# Replacements in a minibinder against a ParE-like toxin

The target was a ParE-like toxin of a type II ParDE toxin-antitoxin system from Lacibacter. The sequence used may represent a single domain of the protein.

Target sequence: MAFKLIVRSDVWTDVESAVDWYDHEVSGLGQRFFHSFEESAKKIVQNPYHYSFITKNVRRCPIKRFPYSILYITEESNIFILAVINRRRSNAYIRKRVK

Starting minibinder, 89 residues: GPTPEEILKIAQDALALLEKLAGENKFPKFDAAIDKLRSQLKSLMERLDAYPEGEDPLGHEFEAKYLRINVSMLKKAMKKAEAEAAAAQ

Backbone model:
Amino acid sequence: MAFKLIVRSDVWTDVESAVDWYDHEVSGLGQRFFHSFEESAKKIVQNPYHYSFITKNVRRCPIKRFPYSILYITEESNIFILAVINRRRSNAYIRKRVK
Amino acid sequence: GPTPEEILKIAQDALALLEKLAGENKFPKFDAAIDKLRSQLKSLMERLDAYPEGEDPLGHEFEAKYLRINVSMLKKAMKKAEAEAAAAQ
Repeated sequence: MAFKLIVRSDVWTDVESAVDWYDHEVSGLGQRFFHSFEESAKKIVQNPYHYSFITKNVRRCPIKRFPYSILYITEESNIFILAVINRRRSNAYIRKRVK
Repeated sequence: GPTPEEILKIAQDALALLEKLAGENKFPKFDAAIDKLRSQLKSLMERLDAYPEGEDPLGHEFEAKYLRINVSMLKKAMKKAEAEAAAAQ
């Protein structure tokens, strides 16, 4: 059973913002963030049901070594990445992003 | 996910932007970054042309997006350098 990963365009904006932020903190840290994001996305594809729900049908996969998470849903054989958010974001912000 | 053709489009657009930045560049300190990104984008495009469905199609999409992000970051860095040079004069 092959799952198709679909990353929404606003998620790429999330990722670019984080990469830019980390790279300004320490040269090269933005690249490390991107690779951790990529690793986490691939883990989701390998086992889409592994990660716990954060709300309703939305699951949360942590990004290793960074205080960020991937929020996603599964529908049929599709995985939709809905947001990449900092762990400190409020529940209201999370609900807005995954609506 | 995106088709190999859509991934190629991302890389082509990023390379077009990079070449525009290269033509506008007034600061030698960006030459190495421009050359590196050009080489990386051309390499990705060659691999997509040779192996459109590839061994890791997800990896190709992520590589294209990462390189596009780096071109965007280079653009920001160049604009900052231009502003600083203007302020110093």

The site was mainly helical, with a strand alongside. It combined the target's nonpolar L5, W12, V19, F34, F37 and A41 with its charged E16, D20, E38 and K42. All structures and binding outcomes described here were computed, and none was measured experimentally.

Each round made one replacement in the parent, meaning the best design up to that point. Except where noted, the replaced residue lay in the binder's third helix.

## Round 1: F62M

Binder F62, which rested against target L5, W12, F37, E38 and A41, was replaced by methionine. The prediction was that recognition of the target would deteriorate, so the parent was retained. Methionine still reached W12, F37 and E38 but lost L5 and A41, suggesting that a slender, flexible chain filled this space less fully than a ring.

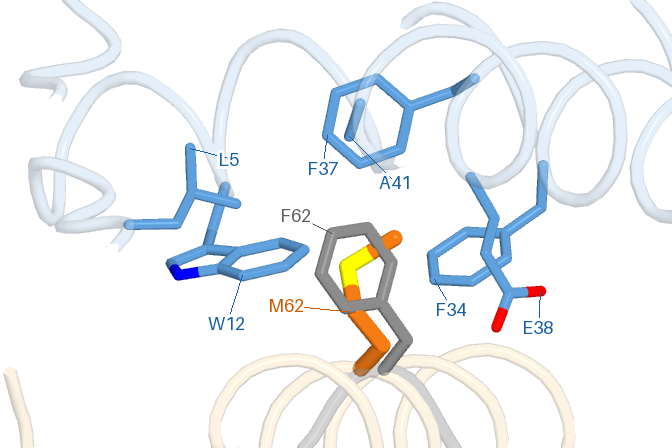
F62M among target L5, W12, F34, F37, E38 and A41, with the old side chain gray, the new one orange and target residues blue. Dashes in these pictures mark polar contacts in a single prediction; only those that persist from model to model count as bonds in the text.

## Round 2: F62L

Leucine was next substituted for binder F62, the ring lying among target L5, W12 and F37. The variant was predicted to bind far worse and was dropped. It could not be placed reliably on the target, leaving no contacts to interpret. Nonpolar character alone was apparently insufficient here.

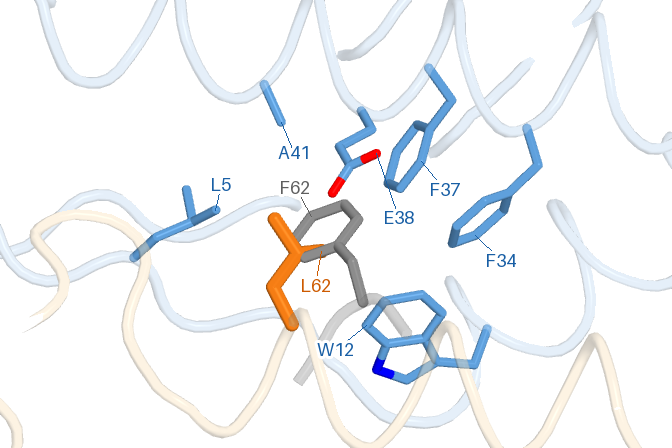
F62L with target L5, W12, F34, F37, E38 and A41.

## Round 3: M73Y

Binder M73, which lay against target V19 and D23, became tyrosine. With the parent as the baseline, M73Y sharply lowered predicted affinity and was not kept. No dependable bound arrangement emerged. A rigid ring may have been hard to accommodate where methionine could bend, but there were no contacts to confirm this.

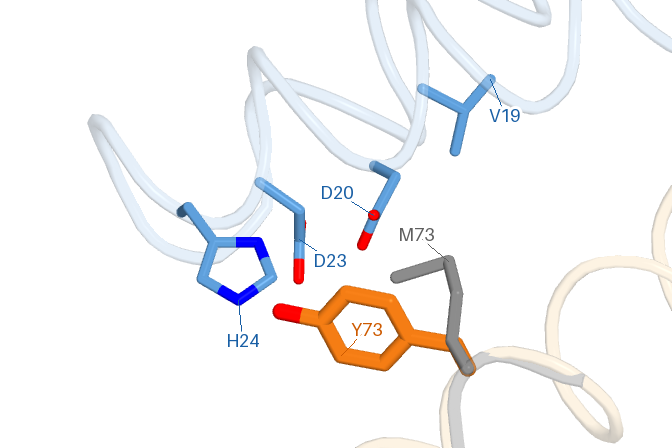
M73Y laid onto the parent's pose, beside target V19, D20, D23 and H24.

## Round 4: G59S

Binder G59, which had no persistent contact with the target, became serine. The variant was a better predicted binder than the parent and took its place. Serine formed a hydrogen bond to target K42. Elsewhere, binder M73 reached target D20 and binder K76 formed a salt bridge with target E16, while binder E61 left target W12. The new bond may have helped, as may the removal of a flexible glycine from a helix.

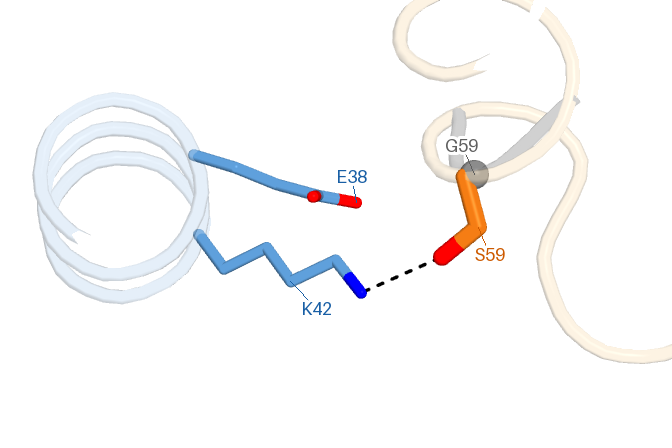
G59S beside target E38 and K42.

## Round 5: K76H

Histidine replaced binder K76, now the salt-bridge partner of target E16. Recognition was expected to deteriorate greatly, and lysine stayed. Histidine made no lasting contact with the target. Being shorter and mostly uncharged at neutral pH, it was probably a poor match for this acidic end of the site.

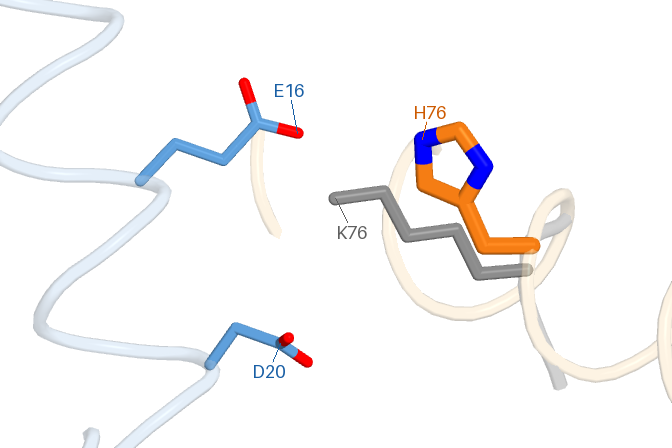
K76H near target E16 and D20.

## Round 6: K65Q

Binder K65, which lay along target W12, became glutamine. The variant was predicted to bind better and became the parent, carrying G59S+K65Q.

Glutamine remained against W12. Binder E61 regained contact with that tryptophan and hydrogen-bonded to it, and binder F62 reached target V7. The three contacts gained in round 4 disappeared, including the salt bridge, so that bridge alone could not readily explain round 5. A shorter, neutral side chain may have let its neighbors settle more closely around W12.

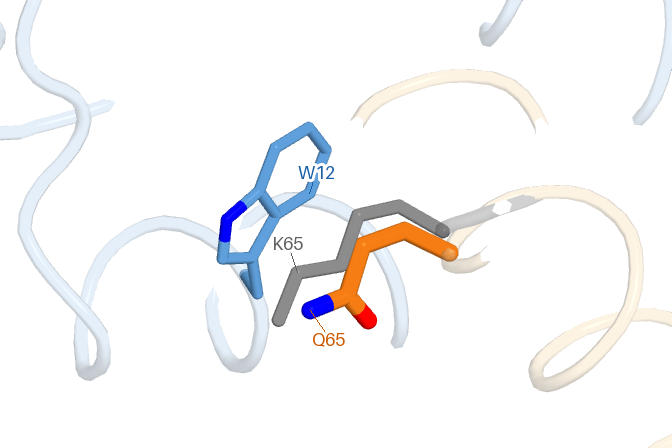
K65Q beside target W12.

## Round 7: Q65Y

Binder Q65, in contact with target W12, was replaced by tyrosine. Relative to the parent, this lowered computed affinity, and glutamine was retained. Tyrosine also touched W12, but binder F62, Y66 and R68 lost their respective contacts with target V7, H35 and E16. The bulky ring probably disturbed the seating of the helix.

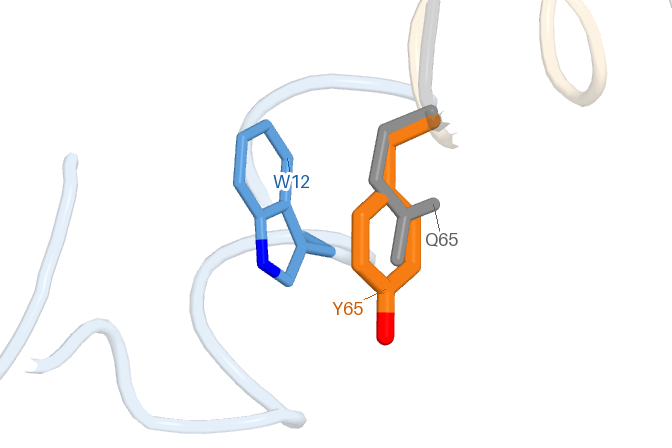
Q65Y beside target W12.

## Round 8: E61F

Binder E61, which both leaned on target W12 and hydrogen-bonded to it, became phenylalanine. The variant was modelled as a better binder than the parent, and G59S+E61F+K65Q went forward.

Phenylalanine gave up the hydrogen bond but stayed against W12, whose broad indole plausibly suited an aromatic partner. Binder L58 and I69 gained target V45 and V15, respectively, and binder S59 again bonded to target K42. The contacts with target V7, H35 and E16 lost in round 7 were lost here too, so they were evidently not decisive by themselves.

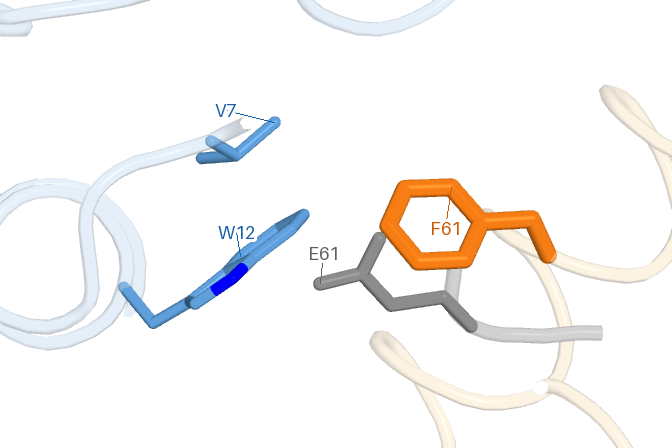
E61F with target V7 and W12.

## Round 9: F62W

Tryptophan replaced binder F62, by now surrounded by target L5, W12, F34, F37, E38 and A41. Recognition was predicted to deteriorate, and the parent stood. Tryptophan touched the same residues, and binder I69 gained target F34, but binder L58 lost target V45 and binder S59 lost its bond to target K42. The larger ring may have nudged the beginning of the helix away.

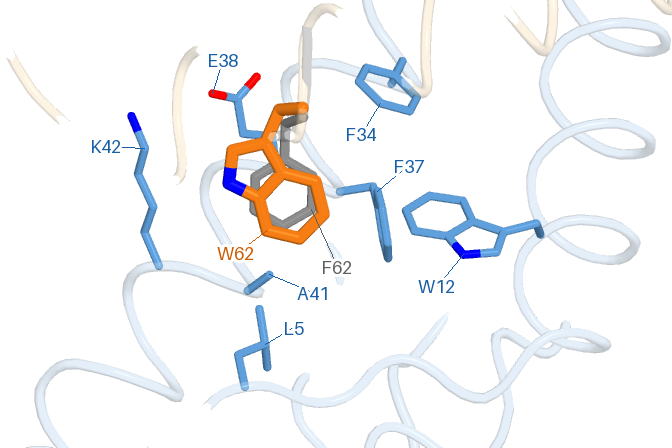
F62W among target L5, W12, F34, F37, E38, A41 and K42.

## Round 10: S59G

Binder S59, hydrogen-bonded to target K42, was returned to glycine. The variant was expected to bind about equally, so the parent kept serine. Glycine only grazed target E38 and K42. The advantage seen in round 4 apparently depended on context, and may have faded once binder F61 and Q65 were present.

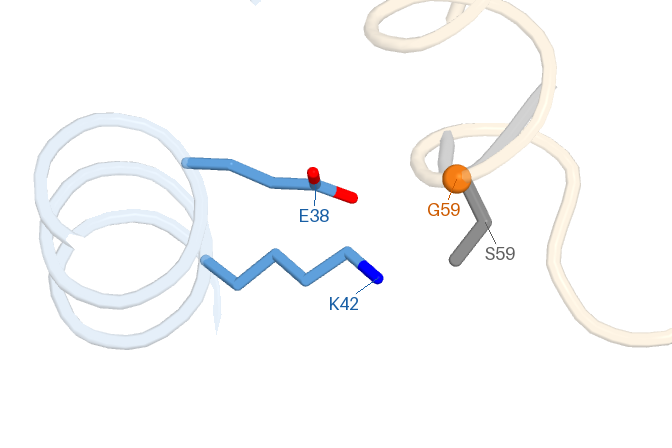
S59G beside target E38 and K42.

## Round 11: Y66L

Binder Y66, which rested on target Q31 and F34, became leucine. Predicted affinity stayed near the parent's level, and the replacement was not adopted. Leucine kept F34 but lost Q31. Binder I69 exchanged target V15 for V19 and F34, while target E16 gained a salt bridge with binder R68 and lost binder M73. Covering F34 with a nonpolar group may have been enough at this position.

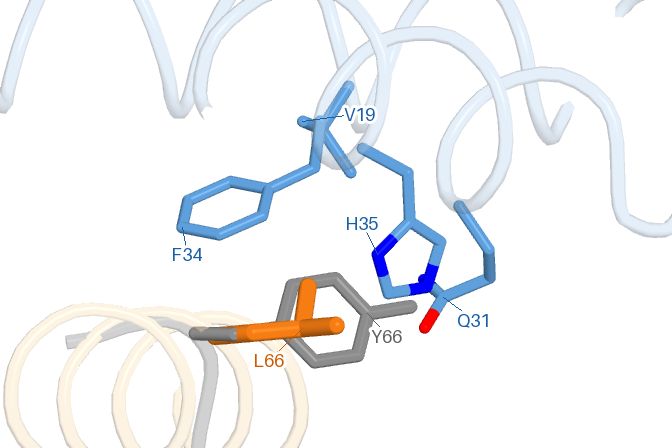
Y66L with target V19, Q31, F34 and H35.

## Round 12: Q65L

Leucine replaced binder Q65 alongside target W12. The variant was a far worse predicted binder than the parent and was set aside. Leucine itself still touched W12, but binder F61 and F62 both lost that residue. New contacts, including a backbone hydrogen bond between binder G1 and target F3, did not compensate. The branched side chain may have disrupted the aromatic cluster.

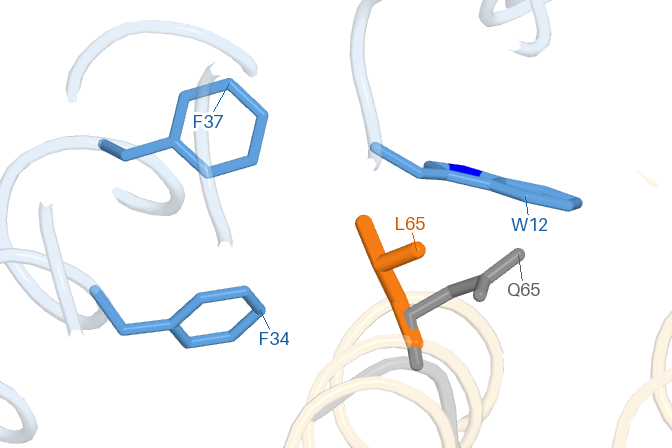
Q65L with target W12, F34 and F37.

## Round 13: F62N

Binder F62, in the pocket formed by target L5, W12, F34, F37, E38 and A41, became asparagine. Modelled recognition deteriorated severely, and the parent was unchanged. Asparagine retained only W12, and the binder shifted: its L58 moved from target V45 to K4 and I6, and its D56 and S59 released target K42. A small polar amide probably could not fill this largely nonpolar hollow.

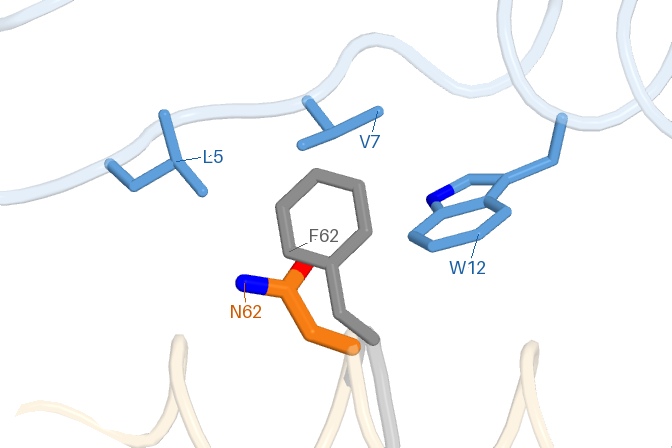
F62N with target L5, V7 and W12, the parent laid onto the new pose.

## Round 14: G1N

Binder G1, in the loop at the start of the chain, lightly brushed target F3, K4 and L5 and was replaced by asparagine. The variant was predicted to bind about as well as the parent, which was retained. Asparagine made the same glancing contacts, suggesting that this position contributed little.

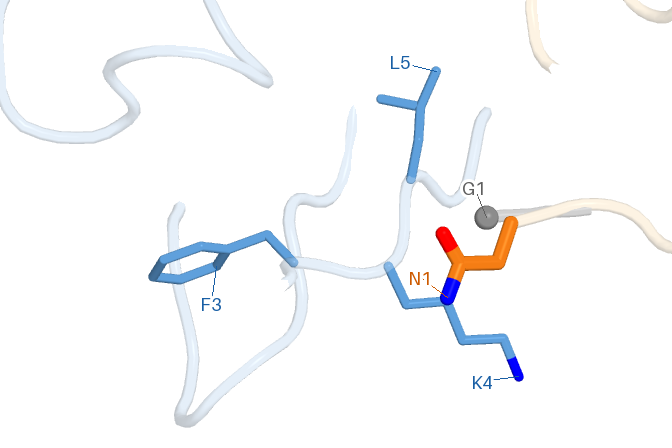
G1N near target F3, K4 and L5.

## Round 15: Q65E

Binder Q65, lying against target W12, became glutamate. This kept computed affinity near baseline, and glutamine remained. Glutamate, almost identical in shape, preserved the W12 contact. Taken with the lysine, tyrosine and leucine results, this suggested a preference for a medium-sized polar side chain, either neutral or acidic.

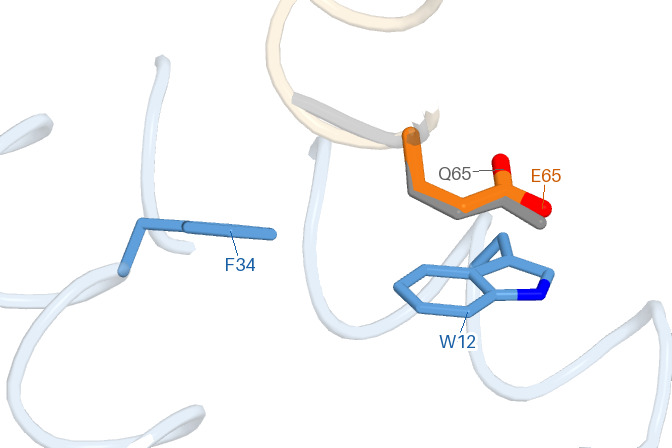
Q65E with target W12 and F34.

## Round 16: F61I

Isoleucine replaced binder F61, whose ring lay on target W12. The variant was modelled as a worse binder than the parent and was not kept. Isoleucine scarcely reached W12. Farther along the helix, binder I69 changed partners, and target E16 lost binder M73 and K76 while gaining binder R68. A short, branched side chain probably lacked the reach and flat face of the ring.

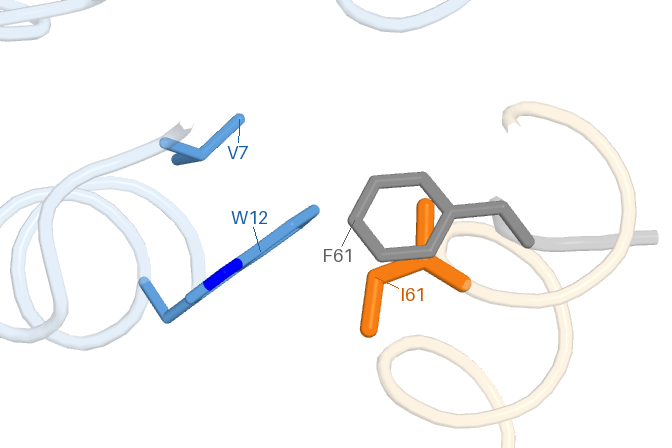
F61I with target V7 and W12.

## Round 17: F62Q

Binder F62, enclosed by target L5, W12, F34, F37, E38 and A41, became glutamine. Recognition was predicted to deteriorate greatly, so phenylalanine stayed. In a shifted pose, glutamine hydrogen-bonded to the backbone of target L5 and V7 and touched I6, V7 and W12. Binder D56 and S59 lost target K42, and binder L58 lost target V45. Bonds to the strand apparently could not make up for vacating the pocket.

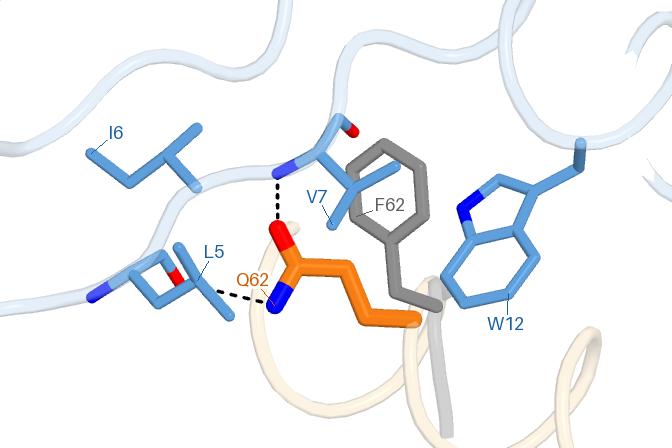
F62Q with target L5, I6, V7 and W12, the parent laid onto the new pose.

## The final design

The best design overall was G59S+E61F+K65Q, reached in round 8. It was predicted to bind far better than the starting minibinder, and its interface was modelled with confidence.

Final sequence: GPTPEEILKIAQDALALLEKLAGENKFPKFDAAIDKLRSQLKSLMERLDAYPEGEDPLSHFFEAQYLRINVSMLKKAMKKAEAEAAAAQ

At one end of the interface, binder D56, L58 and S59 met target K42 through a salt bridge, side-chain packing and a hydrogen bond, respectively. In the middle, binder F61, F62 and Q65 gathered around target W12, while binder Y66 covered target Q31 and F34. At the other end, binder I69, S72, M73 and K76 converged on target E16.

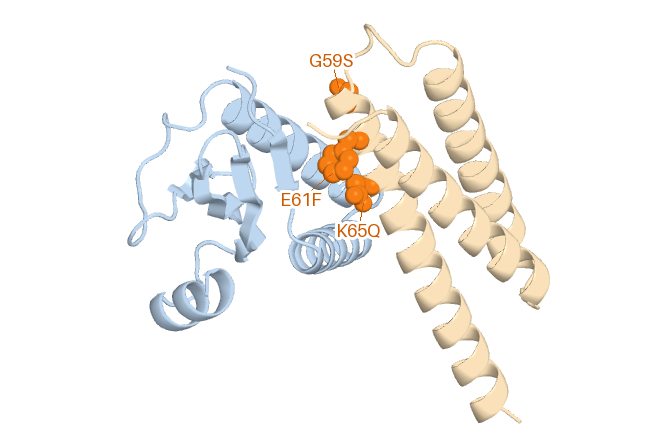
The final complex, with the target pale blue, the binder pale orange and side chains that differ from the start as orange spheres.

## What this target wants from a binder

The predictions favored a helix with an aromatic center set against target W12 and the adjoining pocket. Binder position 62 needed phenylalanine among the residues tried: methionine and tryptophan fared worse, and leucine, asparagine and glutamine far worse. Position 61 favored phenylalanine over glutamate or isoleucine. Position 65 touched the same tryptophan yet favored glutamine or glutamate, with lysine, tyrosine and especially leucine to be avoided.

Toward the acidic end of the site, the predictions favored flexible methionine over tyrosine at binder position 73 and long, positive lysine over histidine at 76, although each preference rested on one comparison. Binder positions 1 and 66 tolerated the alternatives tried, and serine at 59 helped early but was later dispensable. Overall, predicted binding appeared to depend on side-chain shape around target W12, and adding bulk, nonpolar surface or hydrogen bonds was no substitute for that fit.